Side-chain substitutions in a minibinder against a Paraglaciecola STAS domain protein

The target was a STAS domain-containing protein from Paraglaciecola.

Target sequence: MTKLQVIESPTGYFTLKGELNRNTIPRSVALATLEKRANKQGSSTLDMSGVSHTDTAGLAWLMNFLKGNQQQNVHFELIGIPKSLIKLAKISDVDSFLSVQ

Starting binder sequence: SDKEVIQEIEENLKLVGYYYNFIHQFLKRGKKRGKLKPKEFRKEVKLLLNEMKDFIDNIEKNIKKAKSDTTEYKKKLKKAKAQHKELVRMFN

Predicted complex (target, then binder):
Amino acid sequence: MTKLQVIESPTGYFTLKGELNRNTIPRSVALATLEKRANKQGSSTLDMSGVSHTDTAGLAWLMNFLKGNQQQNVHFELIGIPKSLIKLAKISDVDSFLSVQ
Amino acid sequence: SDKEVIQEIEENLKLVGYYYNFIHQFLKRGKKRGKLKPKEFRKEVKLLLNEMKDFIDNIEKNIKKAKSDTTEYKKKLKKAKAQHKELVRMFN
């Protein structure tokens, strides 16, 4: 089981690594940090290429994250979204939200 | 341990919050436009509501186990139950 980790380098470029699911999300200091840091920037990138083992909780967290940032005019470009998460998003009719340009 | 019980309550409260917002948006999107046919949409929402209810049930169970003061958690549980009921009403 790989803990979630977040690294910001360079400024505004966030790399998320590890498992993104119901078991890792509630205890993650990394996600709390990401949410706090993202609110202070206008345009950012979330690189998810290091994310493994996602589920519906992961999707729910991601949608909440993106909506919260959008409400504060913080725009996130997502790259490296796991295929399993894209499939869940299509089932839930929110996959167009993940293609934000 | 009591720390683990309290931690489990807090973890499930976070998941309930994420699920409430996600399901609420999903219900609103489904009414206006949908890639899903009505049966697929209702099946997916039902699964999400069941998962949310499982989190709520776990919170209640752990509140009964807790040795620490749970007054604040009981308030949050009451809100979570109301939120779930609201979503069920919207679904039906």

All structures and outcomes here came from computational prediction and scoring of the interface, and none was measured.

The first candidate changed tyrosine 18 to proline in the binder's first helix. The tyrosine lay against target Trp61 and Asn64, and its backbone hydrogen-bonded to Asn64. The calculation disfavored the substitution, so the starting design remained the incumbent, the best so far. Proline kept only a contact with Asn64, although binder Lys35 gained a salt bridge to target Asp93. Losing the aromatic ring probably hurt, and proline also tends to distort helices.

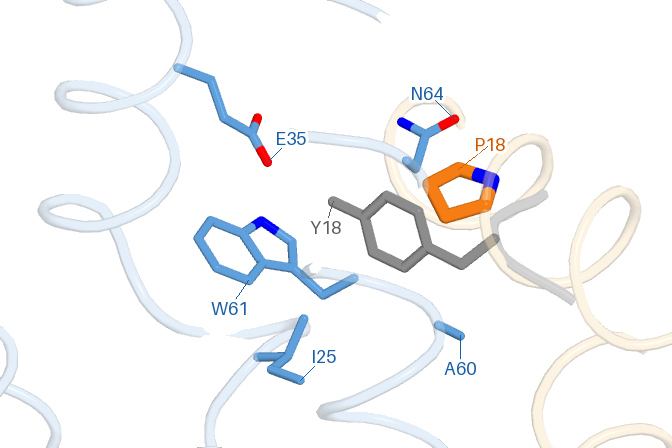
Tyrosine 18 (gray) to proline (orange), with target Ile25, Glu35, Ala60, Trp61 and Asn64 in blue. In every panel, a dashed line is a polar contact in that particular model; some don't hold up in repeat predictions, and the text doesn't count them.

The next candidate changed glutamate 11 to aspartate, also in the first helix, where the glutamate rested against target Arg27. It came out far ahead in the prediction and became the incumbent. Aspartate contacted both Pro26 and Arg27 of the target and formed a salt bridge with the arginine, which binder Gln7 now touched too. The charge was unchanged, so a side chain shorter by one carbon probably fitted this surface better.

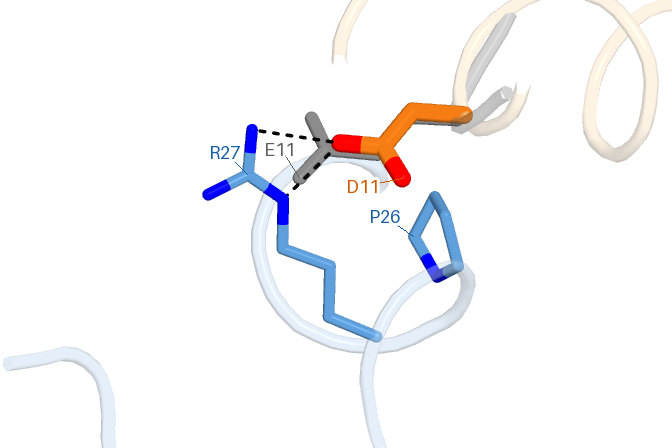
Glutamate 11 to aspartate, beside target Pro26 and Arg27.

In the second helix, glutamate 44 to phenylalanine replaced a residue that only grazed target Leu88. This was computed to be favorable and was carried forward. The ring settled against target Thr56, Leu88, Ile91 and Ser92. Binder Tyr19 traded its packing against Thr56 for a hydrogen bond, and binder Glu51 also bonded to that threonine. This largely nonpolar patch plausibly suited an uncharged residue better than a carboxylate, which is costly to take out of water.

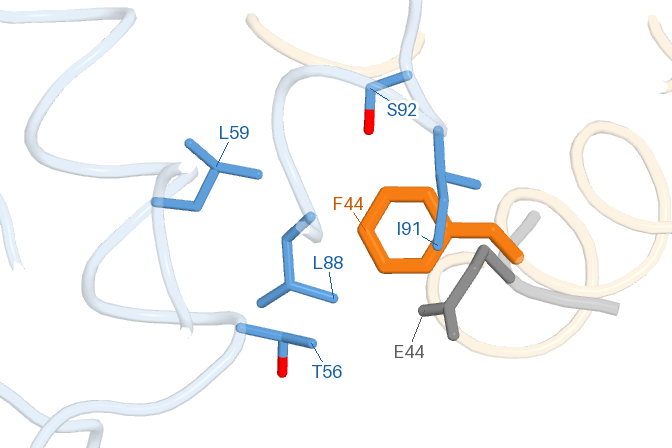
Glutamate 44 to phenylalanine, with target Thr56, Leu59, Leu88, Ile91 and Ser92.

Leucine 36 to glutamine altered a binder loop residue that leaned on target Ile91 and Asp93. The score was about level, and the incumbent stayed. Glutamine made no consistent target contact, while binder Phe26 picked up target Val94. The leucine's contacts seemed to be either dispensable or offset by that gain.

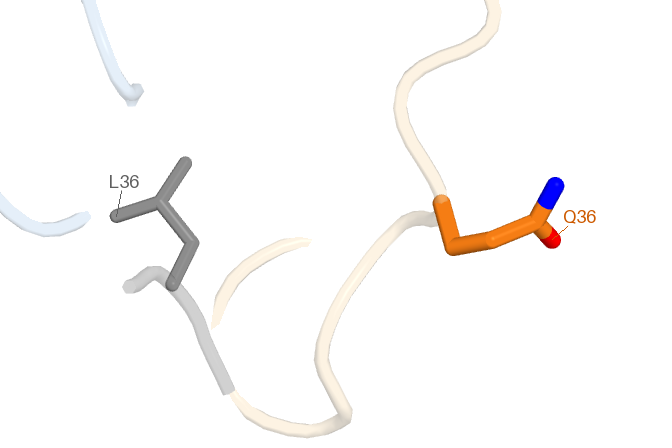
Leucine 36 to glutamine, with the old binder overlaid on the new pose and no target residue near enough to draw.

Back in the first helix, phenylalanine 26 to isoleucine replaced a ring that sat against target Ser92. The candidate was superior by the score and took over as incumbent. Isoleucine still touched Ser92, and the new contacts appeared elsewhere: binder Arg33 and Lys35 formed salt bridges with target Asp93, and binder Phe41 reached Ser92. The smaller hydrophobic side chain may have let its neighbors approach the target more closely.

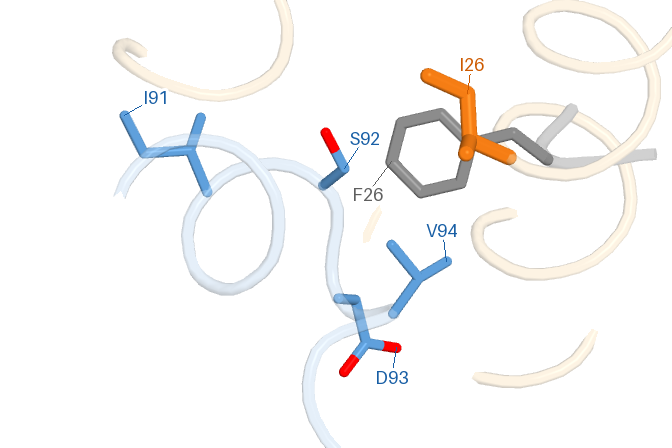
Phenylalanine 26 to isoleucine, near target Ile91, Ser92, Asp93 and Val94.

Valine 88 to isoleucine fell in the binder's third helix, at a position with no stable target contact. It was computed to be neutral and was not kept. Isoleucine did not engage the target either, so its extra carbon presumably had nothing to add to the interface.

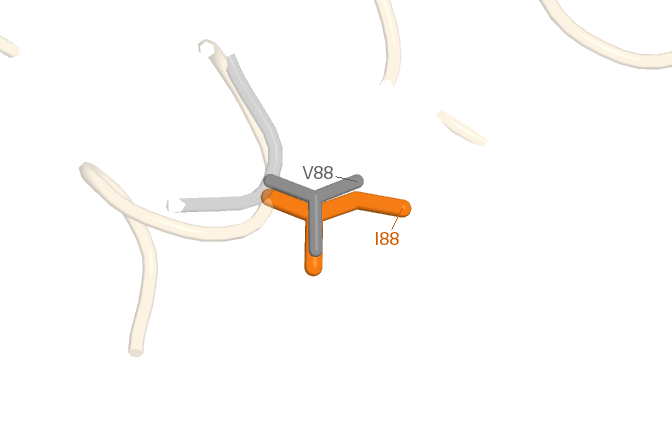
Valine 88 to isoleucine, with no target residue close enough to show.

Glutamate 51 to aspartate shortened a second-helix residue that made a salt bridge with target Arg22 and a hydrogen bond to target Thr56. The prediction hardly moved, and glutamate stayed. Aspartate preserved both interactions, and binder Phe55 came against Arg22. Either acid could apparently reach these partners.

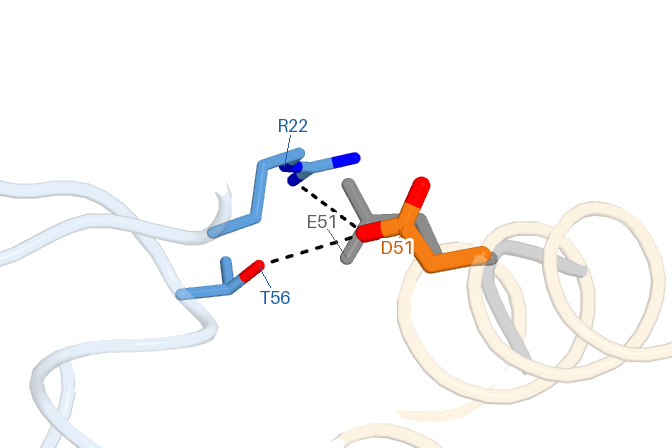
Glutamate 51 to aspartate, with target Arg22 and Thr56.

In the same helix, glutamate 40 to leucine changed a residue that just brushed target Ile91. The calculation had no clear preference, leaving the incumbent in place. Leucine's contact with Ile91 was equally marginal, which suggested that it buried too little surface for its hydrophobicity to matter.

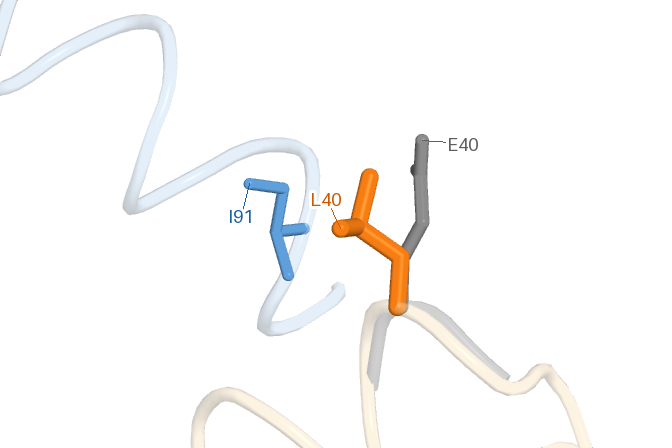
Glutamate 40 to leucine, beside target Ile91.

The next substitution was tyrosine 19 to leucine in the first helix. The tyrosine hydrogen-bonded to target Thr56 and the backbone of Ala57, and lay against Ala57 and Ala60. The candidate roughly tied with the incumbent and was set aside. Leucine only skimmed Ala60, while binder Glu51 gained packing against Thr56 and binder Phe55 against target Arg22. Those gains may have offset the lost hydrogen bonds.

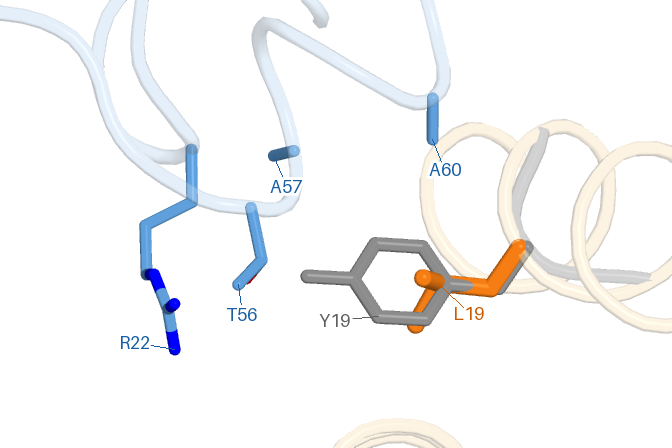
Tyrosine 19 to leucine, with target Arg22, Thr56, Ala57 and Ala60.

Lysine 35 to asparagine changed a binder loop residue that formed a salt bridge with target Asp93. The two designs were comparable by the score, so lysine was retained. Asparagine hydrogen-bonded to the same aspartate. A neutral polar partner seemed sufficient, perhaps because the binder had other positive charges nearby.

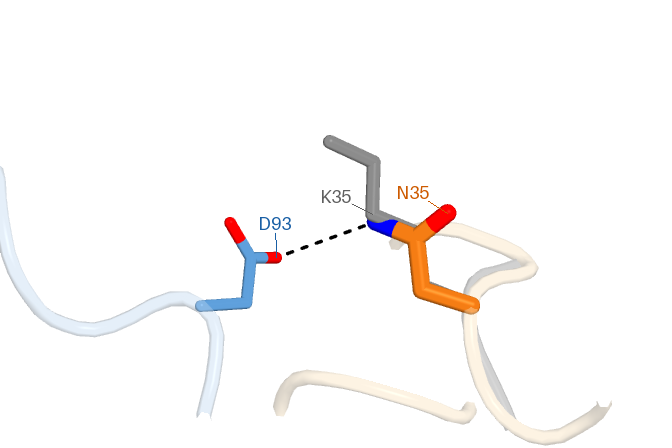
Lysine 35 to asparagine, next to target Asp93.

Early in the first helix, glutamine 7 to tyrosine replaced a side chain resting on target Arg27. It came out neither ahead nor behind and was not adopted. Tyrosine rested on the same arginine, and the larger ring found no new partner, which probably explained the tie.

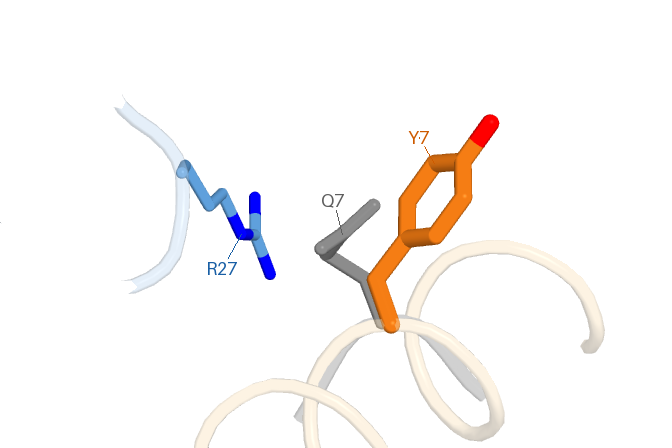
Glutamine 7 to tyrosine, beside target Arg27.

Phenylalanine 44 to glutamine revisited the second-helix ring, which by then contacted target Thr56, Leu59, Leu88, Ile91 and Ser92. The substitution was computed to be about neutral, and phenylalanine stayed. Glutamine lay against Ile91 and hydrogen-bonded to Ser92 and the backbone of Leu88, while binder Lys35 lost its salt bridge to target Asp93. Hydrogen bonds could apparently stand in for aromatic packing. The earlier gain over glutamate therefore probably reflected an uncharged side chain engaging this patch, with or without a ring.

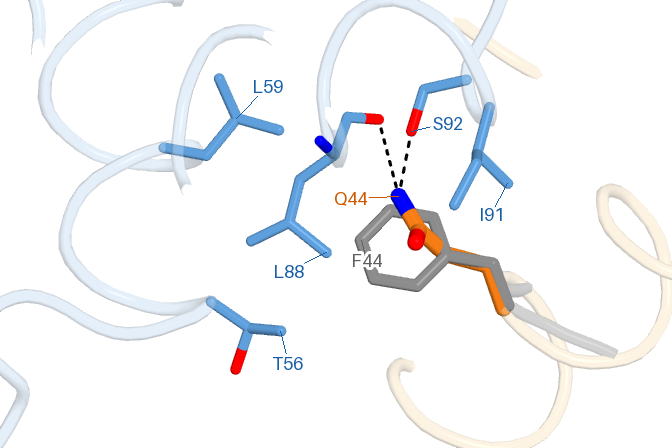
Phenylalanine 44 to glutamine, with target Thr56, Leu59, Leu88, Ile91 and Ser92.

Aspartate 11 to valine replaced the first-helix acid that touched target Pro26 and formed a salt bridge with target Arg27. The prediction was essentially unchanged, and aspartate was kept. Valine contacted both residues without a salt bridge, while binder Gln7 lost touch with Arg27 and binder Tyr18 with target Ala60. This argued against the salt bridge as the main source of aspartate's large advantage over glutamate. A compact side chain against both Pro26 and Arg27 was the likelier explanation.

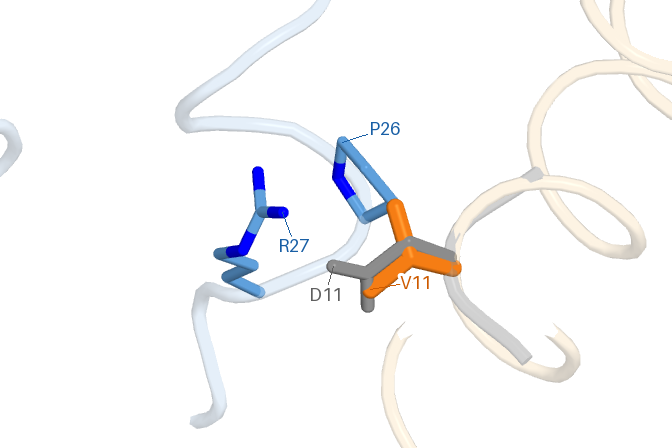
Aspartate 11 to valine, beside target Pro26 and Arg27.

Glutamate 40 to aspartate returned to the second-helix position at the fringe of target Ile91. The calculation rated it on a par with the incumbent, which stood. Aspartate made fuller contact with Ile91, but an acid against a hydrocarbon side chain presumably offered little.

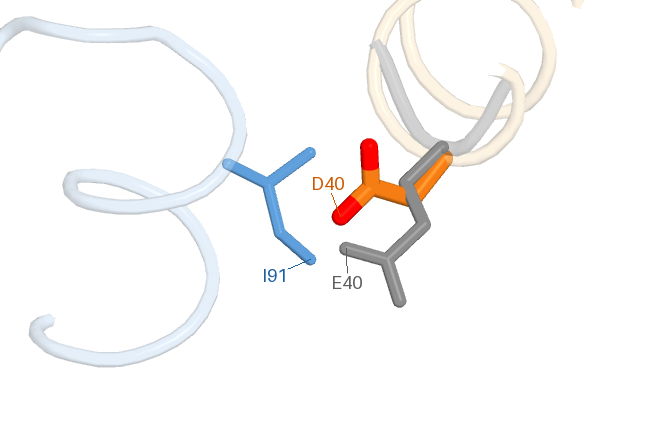
Glutamate 40 to aspartate, near target Ile91.

Glutamine 25 to phenylalanine changed a first-helix residue in only faint contact with target Met63, Lys67 and Phe97. It scored much like the incumbent and was not carried forward. The ring did nestle against target Lys67, Val94 and Phe97, and the contacts did not explain why this brought no benefit.

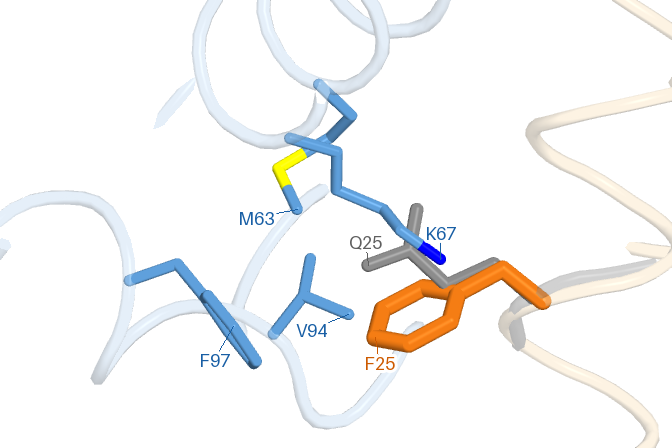
Glutamine 25 to phenylalanine, with target Met63, Lys67, Val94 and Phe97.

Leucine 15 to threonine replaced a first-helix side chain lying against target Arg22 and Pro26. The computed result was about even, so leucine remained. Threonine scarcely reached Pro26 and binder Gln7 parted from target Arg27, but binder Phe55 gained contact with Arg22. That ring may have covered for some of the leucine's packing.

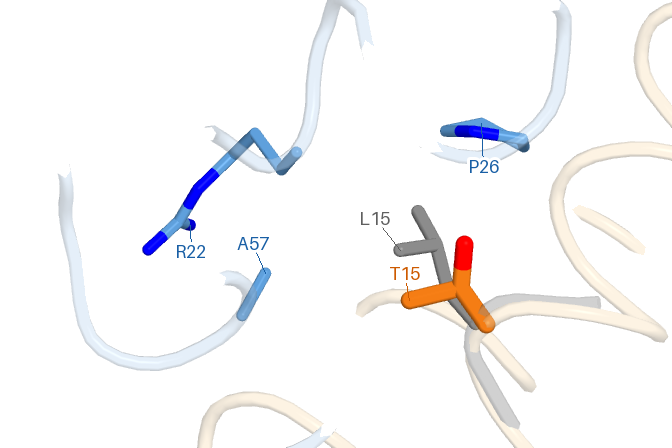
Leucine 15 to threonine, with target Arg22, Pro26 and Ala57.

Glutamate 51 to tryptophan exchanged the second-helix acid bonded to target Arg22 and Thr56 for a large aromatic residue. The calculation neither favored nor disfavored it, and the incumbent held. Tryptophan lost both polar interactions but lay against Arg22, as did binder Phe55, while binder Tyr19 gained packing against Thr56. Aromatic rings often sit well against arginine, which could have compensated for the salt bridge.

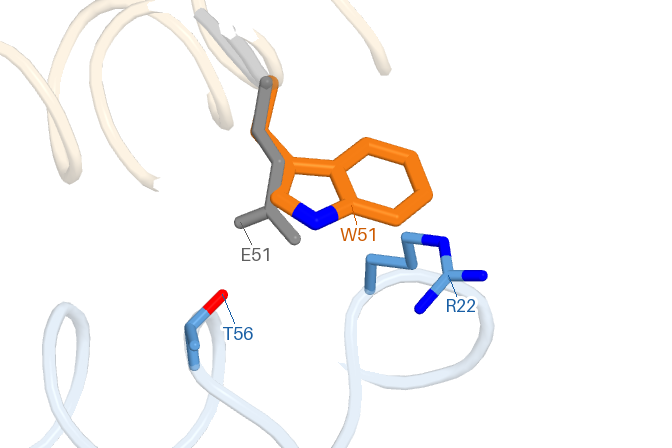
Glutamate 51 to tryptophan, beside target Arg22 and Thr56.

Arginine 33 to lysine, late in the first helix, changed a residue that both leaned on target Asp93 and formed a salt bridge with it. The prediction put the two designs about level, and arginine stayed. Lysine kept the salt bridge without the packing, suggesting that either positive side chain could serve.

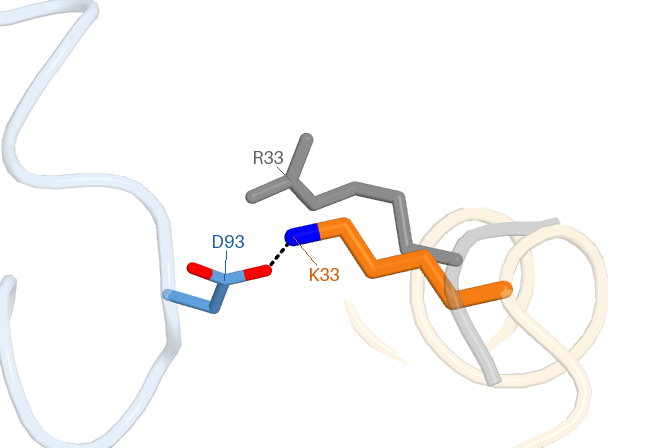
Arginine 33 to lysine, next to target Asp93.

The best design overall carried glutamate 11 to aspartate, glutamate 44 to phenylalanine and phenylalanine 26 to isoleucine. It was far superior to the start by the score, and its interface was predicted with confidence.

Final binder sequence: SDKEVIQEIEDNLKLVGYYYNFIHQILKRGKKRGKLKPKEFRKFVKLLLNEMKDFIDNIEKNIKKAKSDTTEYKKKLKKAKAQHKELVRMFN

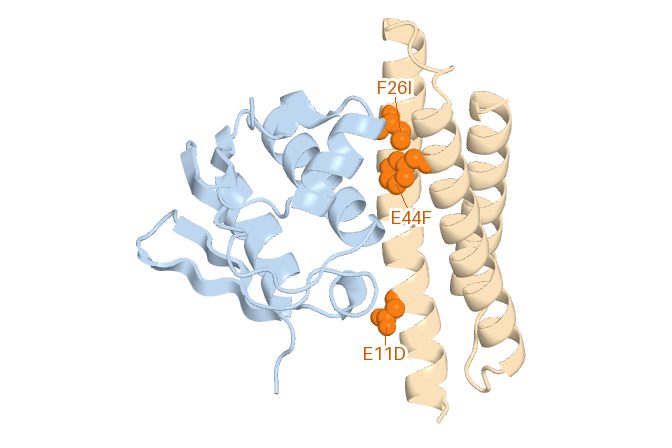
The whole final complex, with the target in pale blue, the binder in pale orange and the side chains that differ from the start as orange spheres.

Against this target, the predictions favored an interface built from the binder's first two helices. The largest gain came from a compact residue at binder position 11 facing target Pro26 and Arg27, where valine did about as well as aspartate. Position 44 preferred an uncharged residue, phenylalanine or glutamine, that engaged target Leu88, Ile91 and Ser92. Position 26 preferred isoleucine to phenylalanine beside Ser92, with basic or polar neighbors meeting target Asp93. Binder Tyr18 covered target Trp61 and Asn64. Binder Asn21, Phe22 and Arg29 also contacted the target but were never varied.

Binder positions 7, 15, 19, 25, 33, 35, 36, 40 and 51 tolerated the single substitutions tried, and added contact alone did not ensure a better prediction. What the predictions advised against was proline in place of Tyr18, glutamate at position 11 or 44, and the bulkier phenylalanine at position 26.